The target is a GerMN domain-containing protein.

Target sequence: MRRLIPIALLLPLLVGCGNRNLILTIDILSFMDPGSRTVNYGPIPPTPSDTVEVFSDSLNLLQGVSDVTRVMSASLDVAASFDNTSGAATGEVLIYFAAADSANPFTTTPIASIPFQLLAGQITNVSTHIEASPALAEVLTHDRAKVGLRIIFNGTSFPILGTETLTKLTATVIMKKDL

Starting minibinder: RRLIRHYNHITVEALGEGIVKITDEDGRYMIVEFDDDYDPDTFEMKNQYDQPYAIDRDGNVYAIDDDGELYLVDD

Computed backbone of the complex, before any changes:
Amino acid sequence: MRRLIPIALLLPLLVGCGNRNLILTIDILSFMDPGSRTVNYGPIPPTPSDTVEVFSDSLNLLQGVSDVTRVMSASLDVAASFDNTSGAATGEVLIYFAAADSANPFTTTPIASIPFQLLAGQITNVSTHIEASPALAEVLTHDRAKVGLRIIFNGTSFPILGTETLTKLTATVIMKKDL
Amino acid sequence: RRLIRHYNHITVEALGEGIVKITDEDGRYMIVEFDDDYDPDTFEMKNQYDQPYAIDRDGNVYAIDDDGELYLVDD
């Protein structure tokens, strides 16, 4: 015991102090260059499957947070809009987060997967919520991260041509300051 | 009393109920919600140029000196 504080007097206070949480809501899109939010795909010729990949530069998502802060949990909201000019496909959008020193975020497990169905000349909006992802929380323990977007097209009508835009990418982070 | 403060390349907006929005010069932002029993009273942060500051639940902004001491930035 340092500085004459008795252990019995401190135990109730320590239990109370253990709930000192901050909730951070981070608009990840605001950290991304506009070009990183948008994918122009195609024209994709007749193939059983095709994949388009884009990743961001290093992002300072927790730049404003102390090095002694612990990430207790992280949730993610993702939304995307497809403006599909021609062709038809099903597929999925995969969202990846990796530490900034990773050469390729696509070697990690995706944090989110969002299925879609596209028709020619139609706008399609998709979204998902990922509750309490341990993988996202681990990446956010670093002060910098990379965001990767992979789109898998399983075409049924060709050529497939259009634009995909991320319309929401929001992390909700529960963190605790280390003493 | 102003609800919006500007300090050292950031804008801090008090949204009430212990909720604070912090925006940098490029429009990057986050929202910080202080738990009711959050202690200490302040949360230390760095701006986009890696320069330190602190905020409290009311959106007050503090400069941090070389010894780690906080002093309130005038509005």

All structures and binding outcomes here are computed predictions rather than measurements.

Problem: Is the Y38→K/F43→N/M45→R mutant a stronger binder than the starting design?

Solution: No, it is predicted to be far weaker. In the starting binder, Y38 and F43 rest against target L22, F43 also meets target V65, and M45 lies against target G64. With all three made polar or charged, no reliable binding arrangement emerges. This largely nonpolar patch probably needs a nonpolar partner.

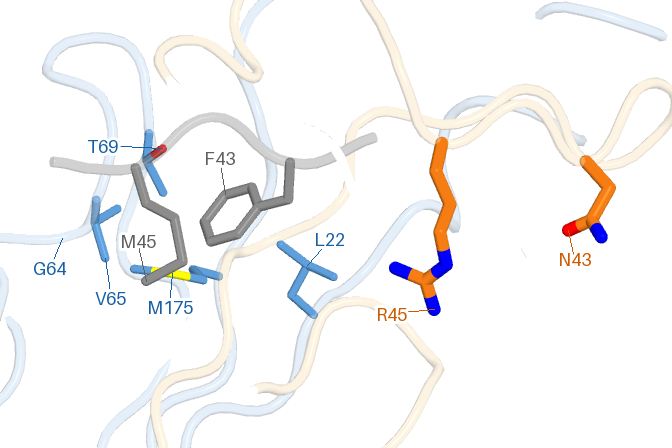
F43→N and M45→R overlaid on the earlier pose near target L22, G64 and V65, with old side chains gray, new ones orange and target residues blue. Each close-up shows one of several predicted models, with close polar atoms joined by dashes; the discussion ignores those that don't recur across predictions.

Problem: Does M30→T/D35→F/N47→S leave the binder holding the target better or worse?

Solution: Much worse, by prediction. Binder M30 originally leans on target I26, D35 makes a backbone hydrogen bond with target N21, and N47 grazes target Q63. The mutant cannot be placed with confidence. Threonine may be too short to fill methionine's space, though any of the changes could be responsible.

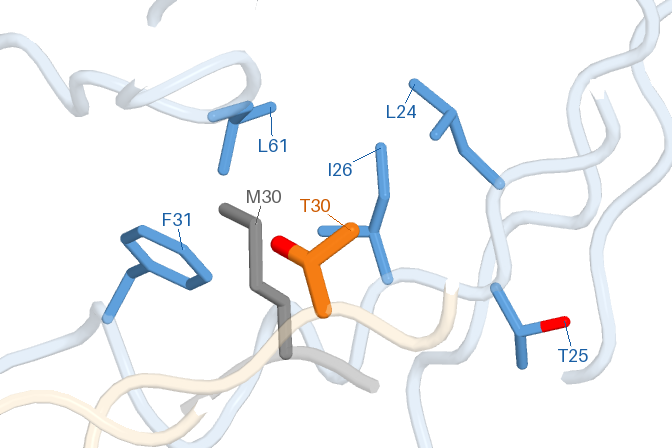
M30→T beside target L24, I26 and F31.

Problem: Should G27→Y/I31→L/E44→D count as a gain of binding?

Solution: No, it brings a large predicted loss. Binder G27 and E44 only skim the target, while I31 pairs its backbone with target T25. The mutant has no dependable docking position, and the old contacts do not explain why.

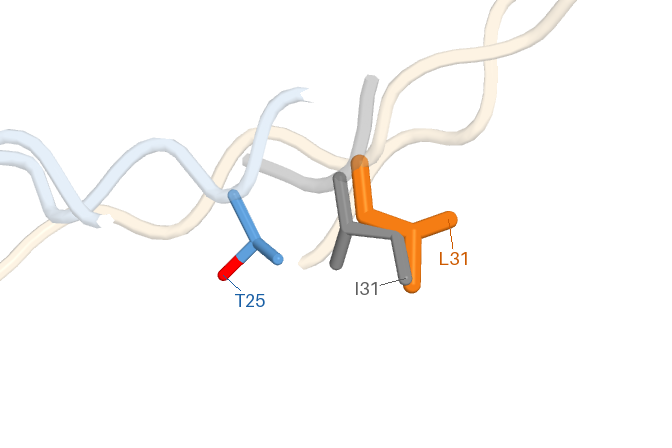
I31→L overlaid on the earlier pose beside target T25.

Problem: Is binding preserved, improved or reduced after E33→A/K46→R/I55→V?

Solution: Predicted binding is reduced. Binder A33 keeps the backbone hydrogen bond to target I23 but loses glutamate's packing against that residue. R46 settles against target G64, which lysine only brushes, and position 55 has no steady contact either way. The lost packing is a plausible cause, since alanine offers little surface to a neighboring strand.

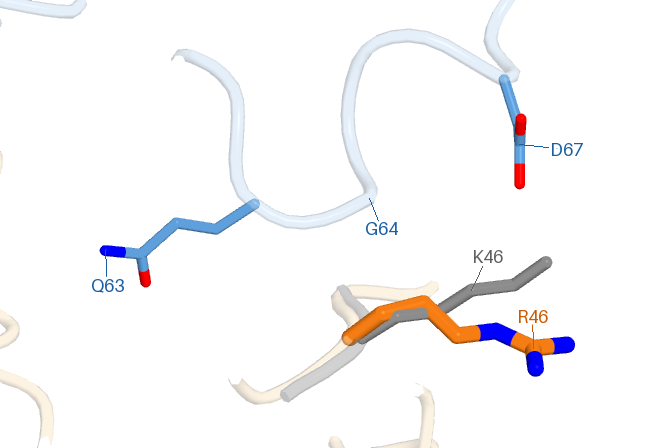
K46→R near target Q63, G64 and D67.

Problem: Does F34→W/M45→S make a stronger binder than the starting design?

Solution: No, the mutant is expected to be much weaker. Binder F34 normally touches target L22 and M45 touches target G64, but now no convincing complex forms. Tryptophan may be too bulky for its spot, serine may be too small and polar for its own, or both.

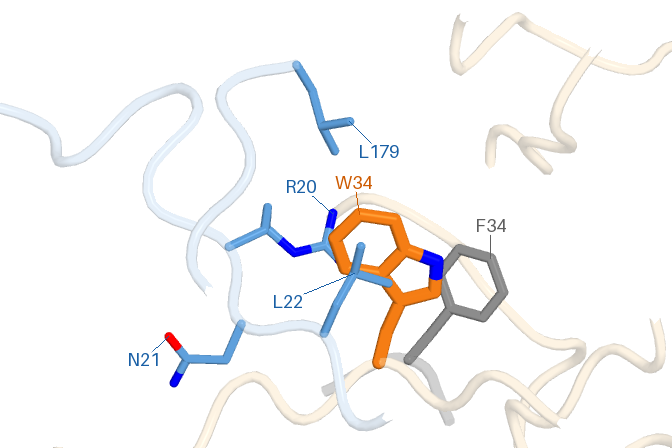
F34→W near target R20, N21 and L22.

Problem: Is the binder better or worse off with I31→M/D39→R/E44→F?

Solution: Far worse off in predicted binding. Beforehand, binder I31 pairs with target T25, D39 just reaches target R20, and E44 skirts target G64 to S66. Afterward, the binder's placement is uncertain. An arginine near target R20 could be repelled, but this mutant cannot separate that effect from the others.

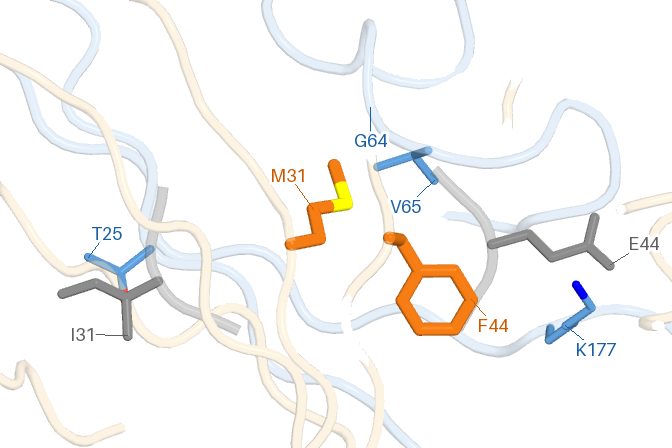
E44→F and I31→M overlaid on the earlier pose with target T25, G64, V65 and K177.

Problem: Is I31→T a gain-of-binding change?

Solution: Yes, it gains predicted binding, and this mutant becomes the current lead. The backbone hydrogen bond to target T25 stays. Elsewhere, binder R28, M30 and M45 all pick up contact with target Q63, while binder Y38 lets go of target L22.

Threonine, like isoleucine, branches close to the backbone, a shape that suits a strand. It may preserve the pairing while its smaller size lets the neighbors settle differently.

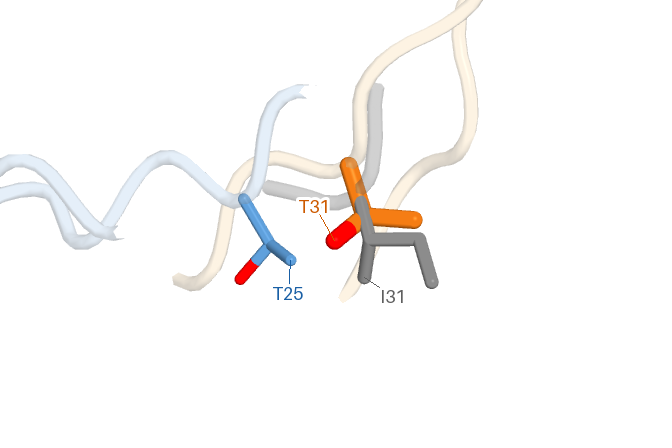
I31→T beside target T25.

Problem: Does adding D35→L to the current lead preserve, improve or reduce binding?

Solution: Computed binding is roughly preserved. Binder L35 touches target N21 and now I23 as well, but lacks aspartate's backbone hydrogen bond to N21. Other contacts slip, including the bond from binder R28 to target Q63. Gains and losses seem to cancel, and the current lead stays as it is.

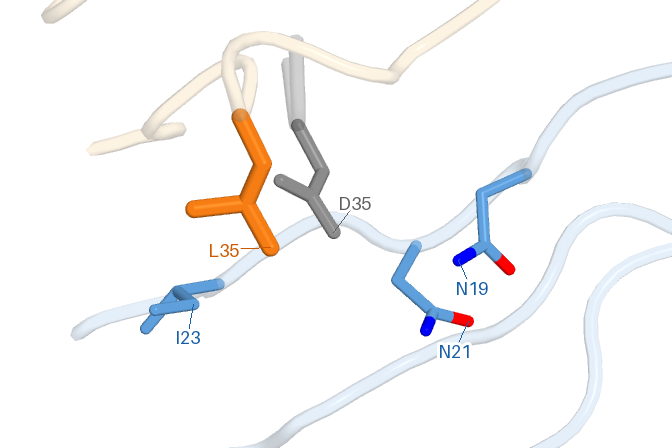
D35→L near target N19, N21 and I23.

Problem: Is the M30→L/D35→L mutant a stronger binder than the current lead?

Solution: Yes, it is predicted to be stronger, and both changes join T31 in the current lead. Binder L30 keeps methionine's contact with target I26 but drops those with L24 and Q63. Binder L35 again lies against target N21 and I23.

Since D35→L alone is about neutral, the gain points to L30, by itself or together with L35. The contacts offer no clear reason, though the less flexible leucine may fit more neatly against target I26.

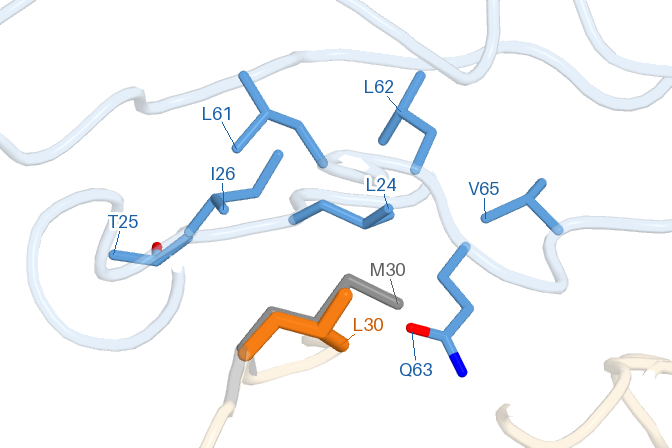
M30→L among target L24, I26, L61 and Q63.

Problem: With H6→R/P40→E/F43→L, does the binder hold the target better or worse than the current lead does?

Solution: Better, as modelled, so all three changes enter the current lead. Binder E40 keeps proline's contact with target K177 and adds a salt bridge to target R20. L43 still covers target L22 and V65, while giving up phenylalanine's reach to D67 and T69. Position 6 has no steady contact before or after.

Elsewhere, binder D37 gains a hydrogen bond to target N21, and binder K46 forms a salt bridge with target D67. Better charge pairing is a likely explanation, although no single change can take the credit.

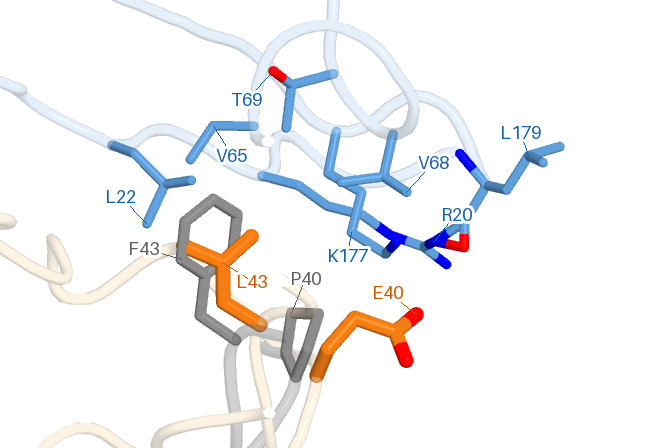
F43→L and P40→E near target R20, L22, V65 and K177.

Problem: Should T11→V/L35→A/K46→E be considered a gain-of-binding mutant?

Solution: No, it is predicted to lose binding. Binder E46 keeps the backbone bond to target Q63, but the salt bridge gives way to a negative charge close to target D67 and D143. A35 no longer reaches target I23, and position 11 makes no steady contact. Charge repulsion and lost packing could both contribute.

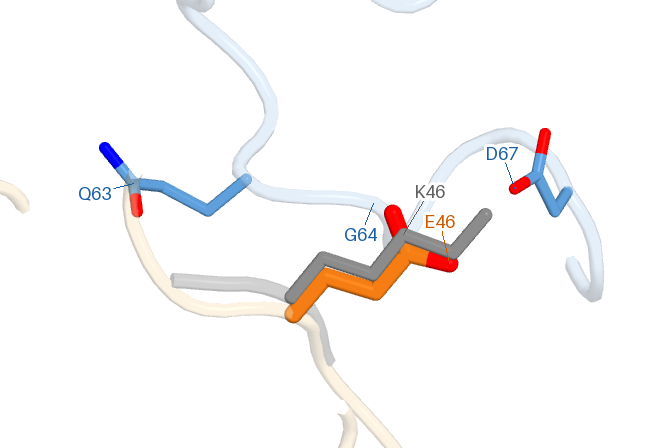
K46→E near target Q63, G64 and D67.

Problem: Following Y29→Q/L35→R, is binding preserved, improved or reduced?

Solution: It is sharply reduced in the prediction. Binder Y29 lies against target D27 and S30 and hydrogen bonds to D27. Glutamine retains the backbone-mediated bonds but loses that packing and the additional bond to D27. Binder R35 still touches target N21 and I23, without the backbone bond to N21 that L35 makes in the current lead. Losing the aromatic ring may be costly, though it is not tested alone.

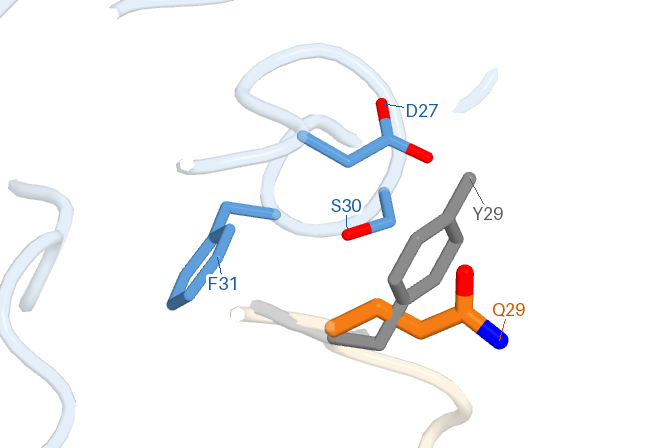
Y29→Q beside target D27, S30 and F31.

Problem: Does the V32→M/D50→Y mutant bind more strongly than the current lead?

Solution: No, its computed binding is far weaker. Binder V32 sits against target L24, and D50 lies at the fringe of target N60 and R144. With both enlarged, no trustworthy pose appears. Crowding is one possibility, and removing a negative charge near target R144 is another.

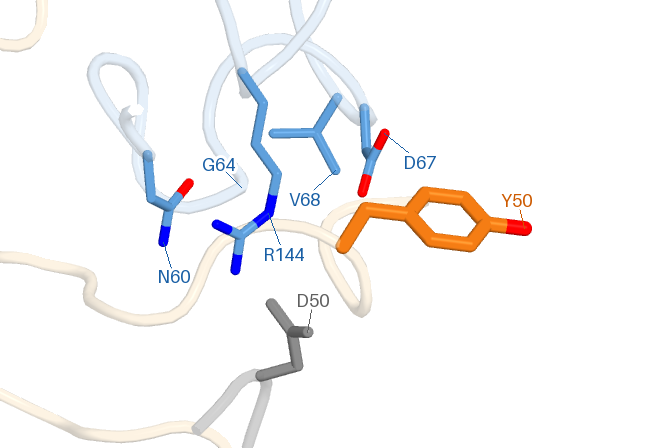
D50→Y overlaid on the earlier pose near target N60, D67 and R144.

Problem: Does Y29→S/E40→Q leave the binder with a better or worse grip?

Solution: The predicted grip is much worse. Like glutamine before it, binder S29 keeps the backbone-mediated bonds but loses tyrosine's packing on target D27 and S30. The neutral Q40 still touches target R20, without the salt bridge or the contact with target K177. Binder L30 also comes away from target I26 and Q63. New contacts from binder D39 to target G18 and N19 apparently cannot compensate.

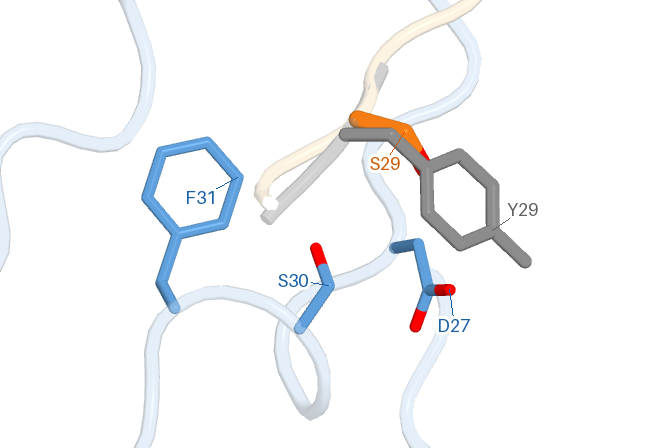
Y29→S beside target D27, S30 and F31.

Problem: Does R28→D/Y38→N qualify as a gain of binding?

Solution: No, the modelled loss is large. Binder D28 touches target S30 and F31, as arginine does. In the current lead, Y38 nestles against target R20, L22 and K177, whereas N38 holds no steady contact, and binder D37 loses its packing on target N19 and N21. The ring may brace this binder loop, although the charge reversal at position 28 could matter too.

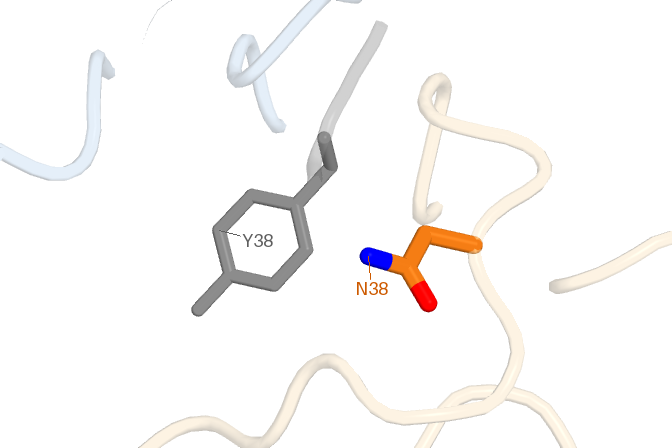
Y38→N with the old binder overlaid on the new pose.

Problem: Is binding preserved, improved or reduced by M45→H?

Solution: It is predicted to be greatly reduced. Histidine touches target V65 just as methionine does, but the pose shifts. Binder L30 gains contact with target L62, while binder D37 loses packing on target N19 and N21 and a hydrogen bond to N21. A rigid, polar ring probably cannot fit where the flexible, nonpolar methionine does without moving the binder.

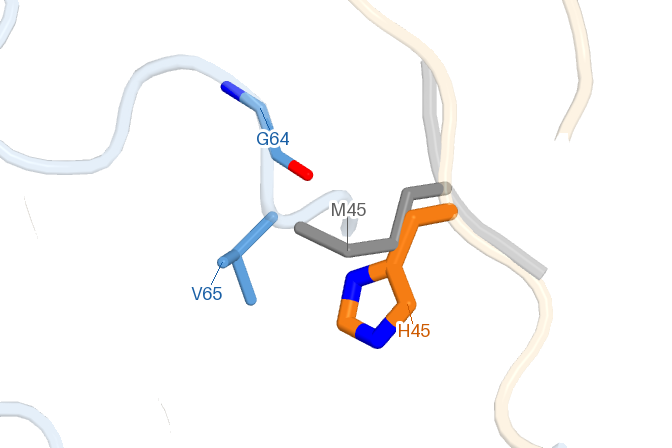
M45→H near target G64 and V65, with the old binder overlaid on the new pose.

Problem: Is the M45→R mutant a stronger binder than the current lead?

Solution: No, it is expected to be far weaker. Binder M45 rests on target V65, and with arginine there the complex has no reliable arrangement. Arginine is long and flexible too, so its charge and extra bulk are the likely trouble beside a nonpolar valine.

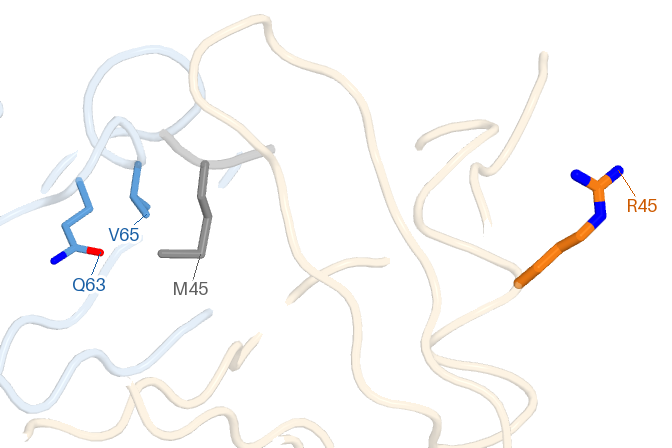
M45→R overlaid on the earlier pose near target Q63 and V65.

The best design overall carries H6→R/M30→L/I31→T/D35→L/P40→E/F43→L. It is predicted to bind far better than the starting design, and its interface is modelled with confidence.

Final sequence: RRLIRRYNHITVEALGEGIVKITDEDGRYLTVEFLDDYDEDTLEMKNQYDQPYAIDRDGNVYAIDDDGELYLVDD

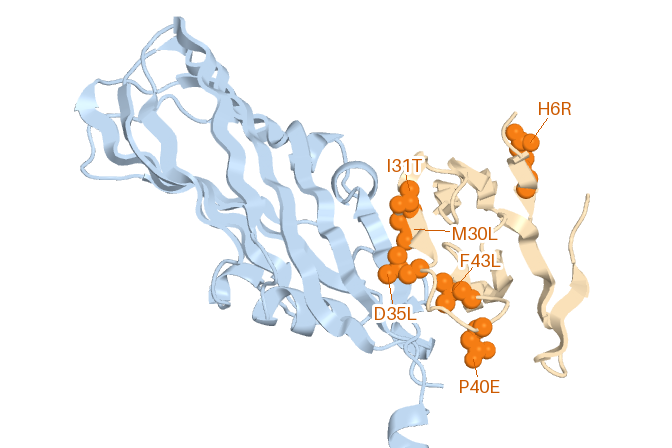
The final complex, with the target pale blue, the binder pale orange and side chains that differ from the start as orange spheres.

The predictions favor a binder that extends the target's sheet, with backbone hydrogen bonds from binder positions 29, 31, 33 and 35 to target D27, T25, I23 and N21. Along this stretch they favor tyrosine at 29 against target D27 and S30, leucine at 30 against target I26, and threonine at 31. The best design also keeps V32 and F34 against target L24 and L22, and has side chains at 33 and 35 long enough to reach target I23.

Beyond the strand, predicted binding is best with nonpolar L43 and M45 covering target V65, aromatic Y38 against target R20, L22 and K177, and complementary charges: acidic residues at 39 and 40 for target R20, and lysine at 46 for target D67.

The clearest things to avoid are histidine and arginine at binder position 45, each heavily disfavored on its own. With less certainty, because those changes come in combinations, the predictions also argue against removing the rings at 29 and 38, enlarging 32 or 34, trimming 33 or 35 to alanine, and placing a negative charge at 46.